# Side-chain edits in a minibinder against ADP-ribosylation/crystallin J1

The binding site on bacterial ADP-ribosylation/crystallin J1 mixes aromatic and aliphatic side chains with charged groups and exposed loop backbone. A binder that covers such a surface displaces water from all of it, so it must bury nonpolar atoms without leaving polar ones short of partners. Here, a 79-residue helical minibinder was edited against this site, each variant being made from the running best and compared with it. All structures, and the effect of every edit, were inferred by computation rather than measured.

Target sequence: MTKTTTLYRPVGPKELALIEASGFRSFPPRLPDQPIFYPVTNEDYAIQIARDWNVPASGSGFVTRFQVESDFLKQYPPRVVGSKVHEELWIPAEALDEFNRHIIGLIEVTHRFGK

Starting binder sequence: MRERLRRRLDIMLGSEPLEDLEEVARSPQRVRDLAMRLIDMSQNEGRDVGGLTDEMIEFVKRVLDEFVEERRREEAARR

The two are predicted to dock like this:
């Protein structure tokens, strides 16, 4: 049995559309000036960002949930940005294709906020 | 514009205990990391805030110092 870790990512409508276009299998590449992809380890943090950031910024916000092989994630130790609940991983942009290949199953939308 | 970014930093930091905020504020690397995260979150939908500049890092540091000051006043007022 492959061990997996549950991760979350709050997204706006544009990123969700790209996730949907992938068949809910992958996150889109980063822009050239975005060196880090930031999945988070806590659902409440993702909800906070989707509701309080993405809705005011873009009209809607979404929480995505997905599973990643735990052995792959050992090289990306969690980092706390503010409080303990604000824990995230820092995945280099150049590693995102490999990260996507270690997603097990589909990316699920668990919460929808806004219009 | 700068008020919007301040509000977003408040969201990212939440209701941190004073000692945790002080630790972040005195670490140049963590201030830079917060600034990078703030830029990333802003750019995901619009690409309109610019890059990681000394001005942005100074802004984030200034806001953090203000949050620390506010929390110190709040704790003193509870006596």
């Amino acid at each position: 049995m492959t061990k997996t870790t549950t991760l979350y990512r709050p997204v706006g409508p544009k990123e969700l559309a790209l996730i949907e276009a992938s068949g809910f299998r992958s996150f889109p590449p980063r822009l050239p000036d975005q060196p880090i992809f930031y999945p988070v380890t806590n659902e409440d943090y993702a909800i906070q960002i989707a509701r309080d950031w993405n809705v005011p910024a873009s009209g809607s916000g979404f929480v995505t949930r997905f599973q990643v092989e735990s052995d792959f994630l050992k090289q990306y130790p969690p980092r706390v940005v503010g409080s303990k609940v604000h824990e995230e991983l820092w995945i280099p942009a150049e590693a995102l294709d490999e990260f996507n290949r270690h997603i097990i199953g589909l990316i699920e939308v668990t919460h929808r906020f806004g219009k | 514009m700068r008020e919007r970014l301040r509000r977003r930093l408040d969201i990212m930091l939440g209701s941190e205990p004073l000692e945790d905020l002080e630790e972040v504020a005195r670490s140049p690397q963590r201030v830079r990391d917060l600034a990078m995260r703030l830029i990333d979150m802003s750019q995901n939908e619009g690409r309109d805030v610019g890059g990681l500049t000394d001005e942005m890092i100074e802004f984030v540091k200034r806001v953090l110092d203000e949050f620390v000051e506010e929390r110190r006043r709040e704790e003193a007022a509870r006596r």

## Variant 1: R47L

R47L was predicted to bind better than the starting design. In a binder loop, R47 had made no lasting contact with the target, whereas L47 just grazed target A57. Leucine may be a more suitable neighbour for the alanine methyl group, although so light a contact hardly explains the gain. This variant became the running best.

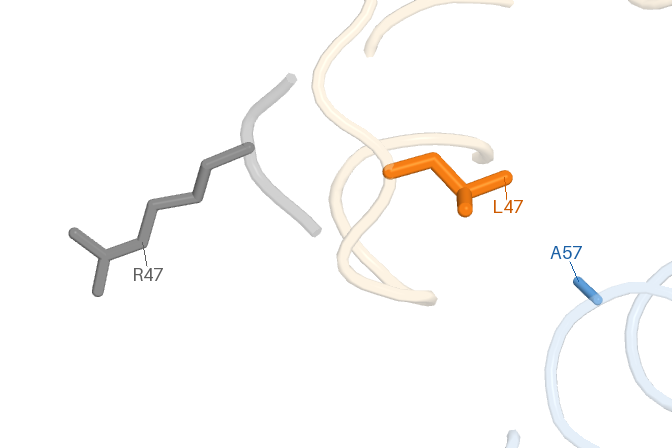
R47L near target A57, with the old binder laid onto the new pose, the old side chain in gray, the new one in orange and the target in blue. These views use one predicted model apiece and draw its polar contacts as dashes; the discussion ignores those that don't recur across predictions.

## Variant 2: R30N

R30N brought a large predicted loss. Binder R30, in helix 3, had donated a hydrogen bond to the backbone of target V80; with asparagine there, the binder could not be placed reliably. Asparagine can also donate hydrogen bonds, but it is much shorter and probably could not reach this loop. Arginine was retained.

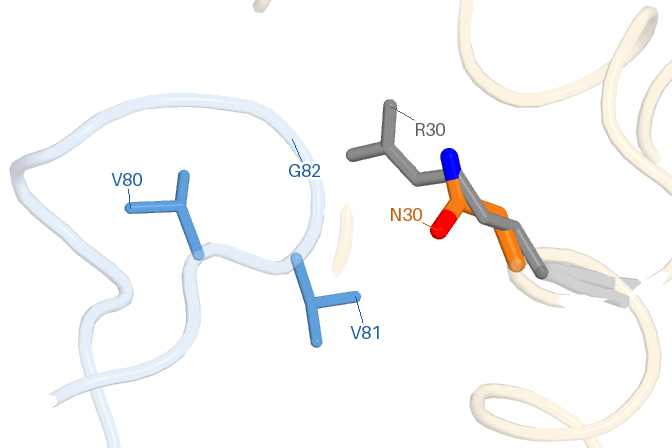
R30N beside target V80, V81 and G82.

## Variant 3: R8K

R8K left predicted binding essentially unchanged. Both side chains lay against target W53 from helix 1, although binder M12 lost its contact with that ring in the variant. Arginine and lysine each offer an aromatic ring a hydrocarbon stem and a positive tip, which may explain their equivalence. The edit was not carried forward.

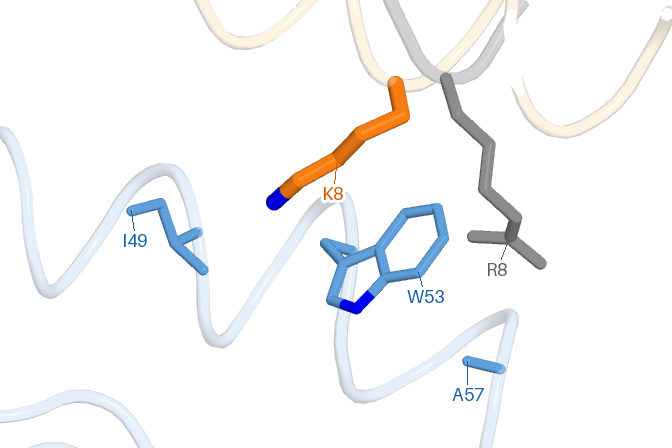
R8K with target I49, W53 and A57.

## Variant 4: D40T

The D40T variant was predicted to bind far worse. From helix 3, binder D40 had formed a salt bridge with target R30, hydrogen-bonded to target Q34 and rested against target Y38. The threonine variant had no dependable bound arrangement. Neutral and branched close to the backbone, threonine presumably could not replace a carboxylate in this network, and D40 stayed.

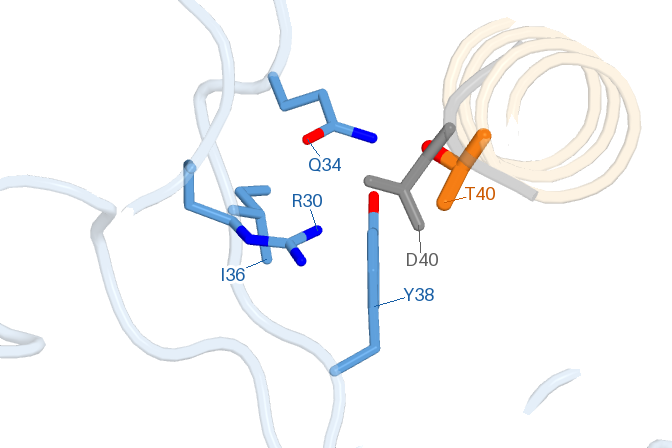
D40T, with the variant laid onto the earlier design's pose, among target R30, Q34, I36 and Y38.

## Variant 5: M36R

A large predicted loss followed M36R. Binder M36, in helix 3, had only brushed target P35, I36 and Y38, yet arginine left the binding geometry uncertain. Such light contacts do not account for the size of the loss, but a bulky charged group may be costly beside this largely nonpolar patch. The edit was dropped.

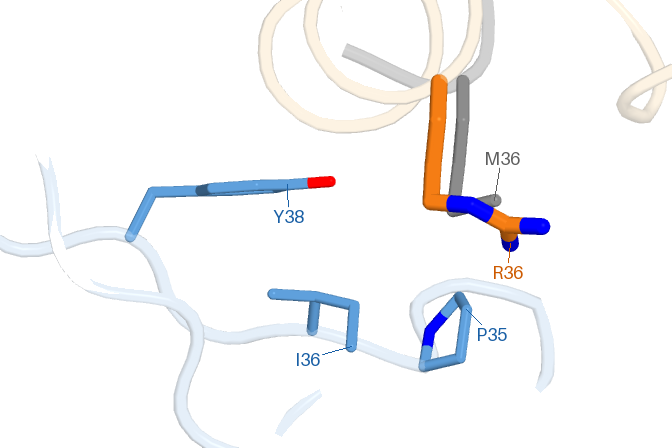
M36R next to target P35, I36 and Y38.

## Variant 6: D40H

With D40H, the binder was predicted to bind much worse. The aspartate had engaged target R30, Q34 and Y38, while histidine gave no reliable complex from which to read contacts. Histidine is larger than threonine and shaped differently, but likewise lacks a negative charge. Together, the two variants suggested that this position needs a compact carboxylate, and D40 was kept.

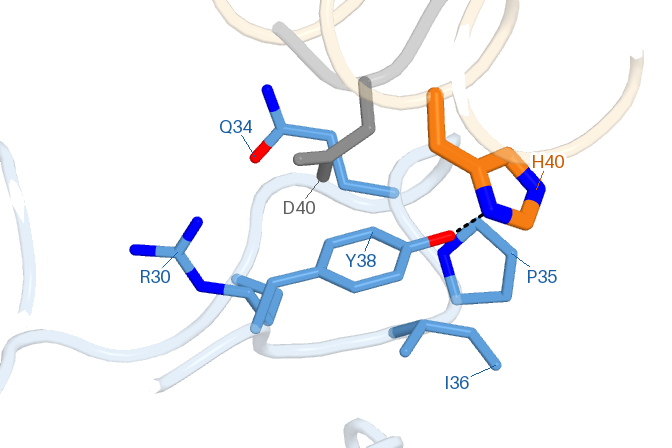
D40H among target R30, Q34, P35, I36 and Y38.

## Variant 7: E45S

E45S produced a predicted loss. Binder E45, in helix 3, had hydrogen-bonded to target N54 and S58 and lain against target A57. Serine instead formed a hydrogen bond with target W53. The shorter side chain thus found a partner, but apparently not one that made up for those within reach of glutamate. The running best kept E45.

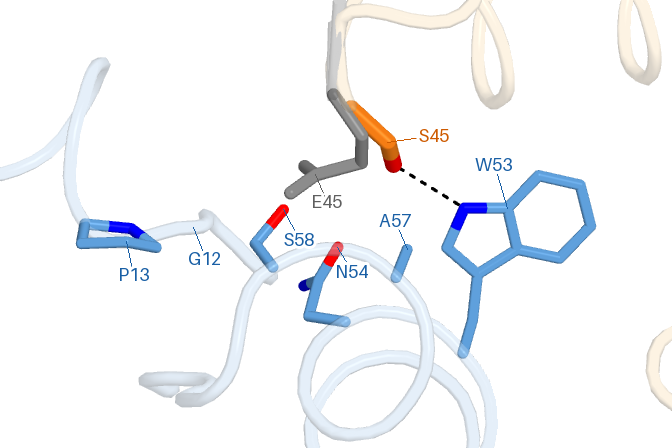
E45S with target W53, N54, A57 and S58.

## Variant 8: M36P

M36P was predicted to bind far worse than the running best. Methionine had skimmed target P35, I36 and Y38; the proline variant had no well-defined position on the target. Proline lacks the amide hydrogen needed for helical hydrogen bonding, so it may have distorted helix 3 near binder R37 and D40. It was not adopted.

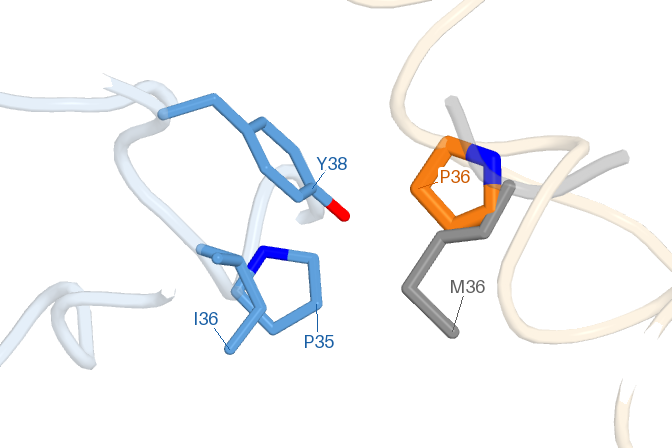
M36P beside target P35, I36 and Y38.

## Variant 9: R8F

R8F brought a large predicted gain. Phenylalanine met target W53, as arginine and lysine had, but probably offered the indole a better nonpolar surface with no charge to desolvate.

The surrounding contacts shifted too. Binder R4 reached target W53, binder R7 met target P56, and binder I11 gained a backbone hydrogen bond to target H86. Meanwhile, binder M12 left target W53, and binder E16 lost its contact with target G82 and its hydrogen bond to target H86. Some of the gain may therefore have come from a resettling of helix 1. The new running best carried R8F+R47L.

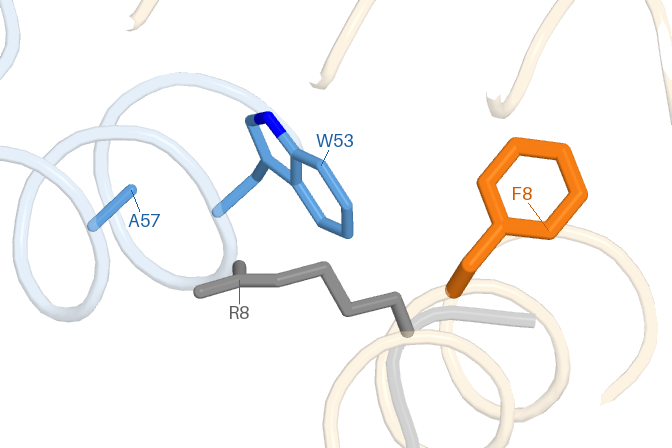
R8F with target W53 and A57.

## Variant 10: Q43N

Q43N made no appreciable difference to predicted binding. Either amide, projecting from helix 3, rested against target Q34, suggesting that this contact tolerated the removal of a methylene group. Elsewhere, binder D40 gained a backbone hydrogen bond to target Q34, and binder L38 lost touch with target W53. The running best retained Q43.

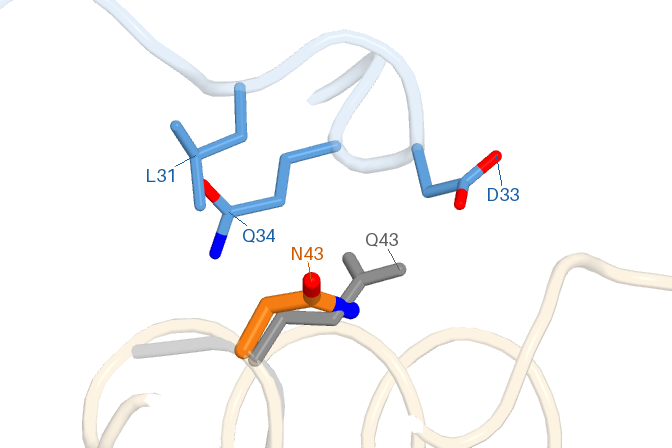
Q43N near target L31, D33 and Q34.

## Variant 11: R4L+D33N+L38F

The combination R4L+D33N+L38F was predicted to bind better. Each position kept its partner: binder L4 in helix 1 and F38 in helix 3 lay against target W53, and binder N33 against target W90. Binder R7 also reached target W53, and binder M36 settled onto target I36. A backbone hydrogen bond formed between binder D40 and target Q34, while that between binder I11 and target H86 disappeared.

Leucine and phenylalanine may have enclosed target W53 in a more complete nonpolar shell, and a neutral amide may suit target W90 better than a carboxylate. No edit was tested alone, so the credit could not be divided. All three entered the running best.

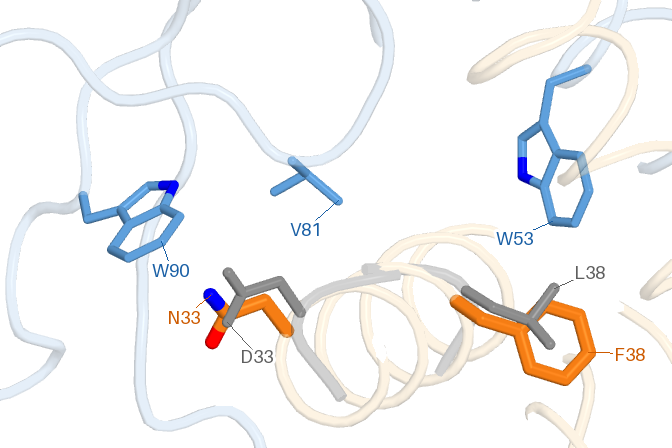
D33N and L38F with target W53, V81 and W90.

## Variant 12: E45R

E45R caused a large predicted loss. Arginine kept the contact with target A57 but gave up the hydrogen bonds to target N54 and S58, instead lying against target W53 and bonding to its backbone. Binder D48 came close to the like-charged target D33, binder M36 left target I36, and binder M12 met target H86. As with serine, a bond to target W53 seemed a poor exchange for those made by glutamate, and the new repulsion may have added to the cost. E45 remained.

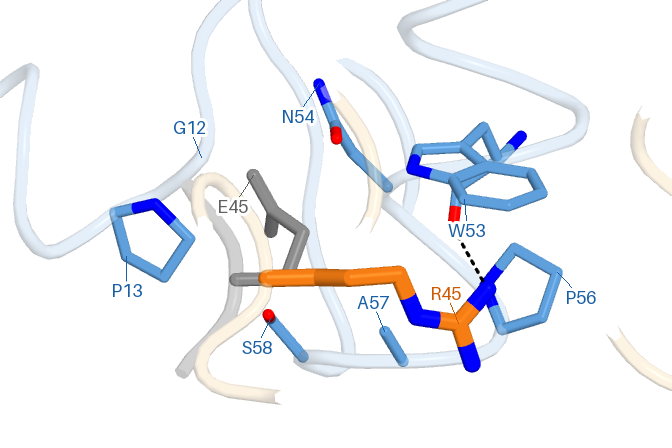
E45R among target W53, N54, P56, A57 and S58.

## Variant 13: M41I+Q43V+N44L

M41I+Q43V+N44L, all in helix 3, was predicted to bind much worse. Binder I41 preserved the methionine's contacts with target I49 and W53, including the backbone hydrogen bond, and binder V43 still touched target Q34. Binder L44, however, merely rested on target Q34, where asparagine had hydrogen-bonded to both that residue and target R30. Farther away, binder M12 gained contacts with target G82 and H86, binder E16 lost its hydrogen bond to target S83, and binder M36 left target I36.

Removing the amide at position 44 is a plausible cause, but the β-branched isoleucine and valine could also have weakened the helix. These effects were not separated, and none of the edits was kept.

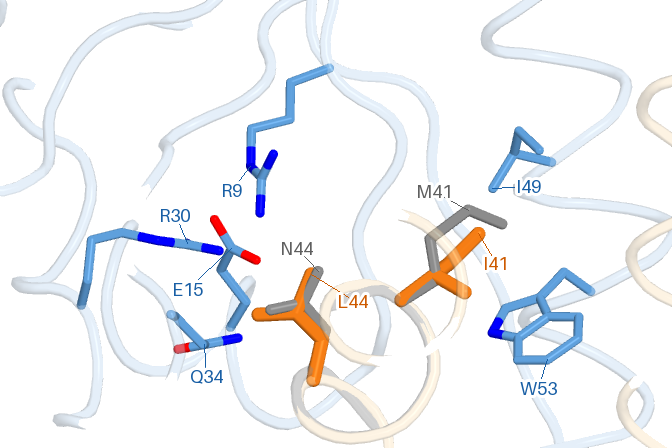
N44L and M41I with target R30, Q34, I49 and W53.

## Variant 14: F8Q+S15V+E45R

F8Q+S15V+E45R gave a large predicted loss. Beforehand, binder F8 had covered target W53, binder loop residue S15 had grazed target S83, and binder E45 had bonded to target N54 and S58. Afterward, no trustworthy complex emerged. E45R had been very costly alone, and removing the aromatic ring probably compounded the damage; the effect of S15V remained unknown. The running best was unchanged.

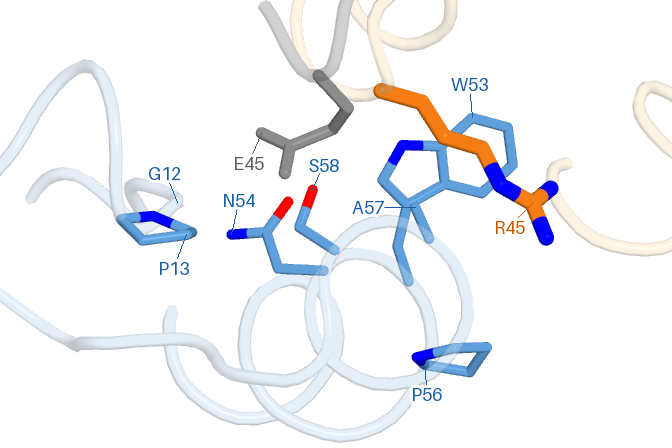
The E45R edit of this variant near target W53, N54, A57 and S58.

## Variant 15: M36L

Predicted binding held steady with M36L. Methionine had rested on target I36, whereas leucine touched the adjacent target P35. Set beside the arginine and proline variants, this suggested that a nonpolar, helix-compatible residue mattered more here than the exact contact. M36 was retained.

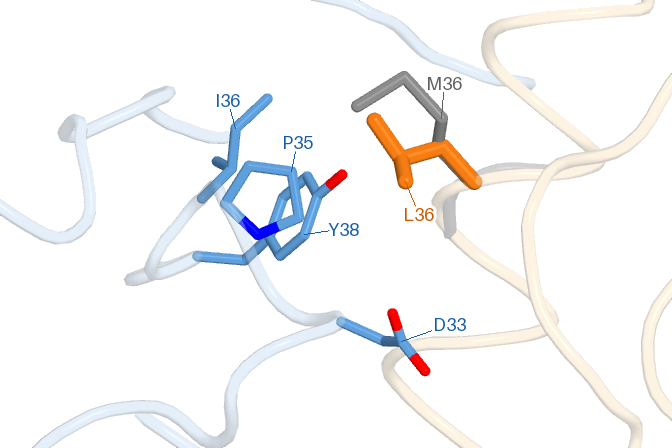
M36L beside target D33, P35, I36 and Y38.

## Variant 16: E16N

E16N was predicted to bind about as well as the running best. Binder loop residue E16 had touched and hydrogen-bonded to target S83; asparagine lay against target G82 and S83 and bonded to the latter's backbone. Binder I11 regained its backbone hydrogen bond to target H86, while binder L34 and M36 lost contact with target V81 and I36, respectively. A negative charge appeared dispensable here, but the edit was not carried forward.

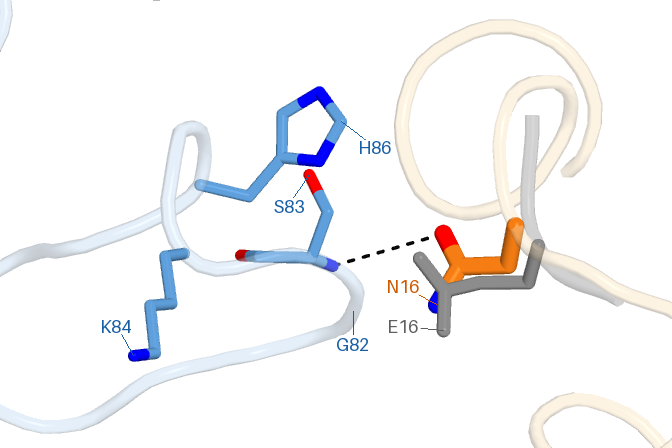
E16N with target G82, S83, K84 and H86.

## The final design: R4L+R8F+D33N+L38F+R47L

Variant 11 was the best design overall. It had a confidently modelled interface and was predicted to bind far better than the start.

Final binder sequence: MRELLRRFLDIMLGSEPLEDLEEVARSPQRVRNLAMRFIDMSQNEGLDVGGLTDEMIEFVKRVLDEFVEERRREEAARR

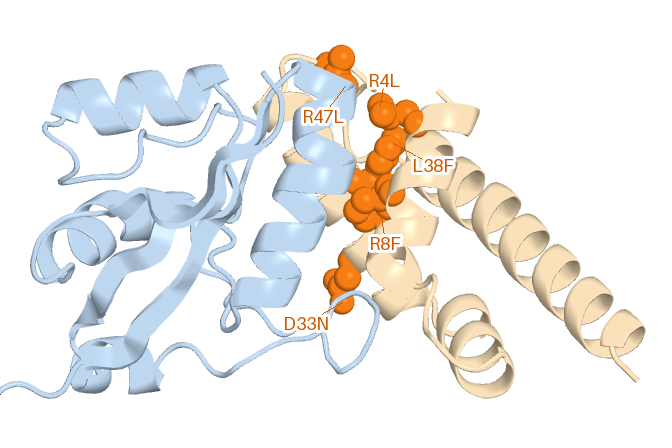
The whole final complex, with the target in pale blue, the binder in pale orange and the side chains changed by R4L+R8F+D33N+L38F+R47L as orange spheres.

## What this target wants from a binder

The predictions favored a largely nonpolar enclosure for target W53, built from binder L4, R7, F8 and I11 in helix 1 and F38 and M41 in helix 3. The clearest preference was for an aromatic ring over a positive side chain at binder position 8. Leucine was also preferred to arginine at loop position 47.

Around this core, the predictions favored specific polar partners: aspartate at binder position 40 for target R30 and Q34, glutamate at 45 for target N54 and S58, and arginine at 30 for the target backbone around V80 to G82. Binder N44 also bonded to target R30 and Q34, although it was never edited alone, and binder R37 formed a salt bridge with target E88 that no edit tested. Binder position 36 suited methionine or leucine, while positions 16 and 43 accepted asparagine.

The edits to avoid, on these predictions, were arginine or proline at binder position 36, a short amide at 30, and removal of the carboxylate at 40 or 45. Added hydrophobicity was favored around target W53, but not in the combination that placed aliphatic side chains against the polar target Q34.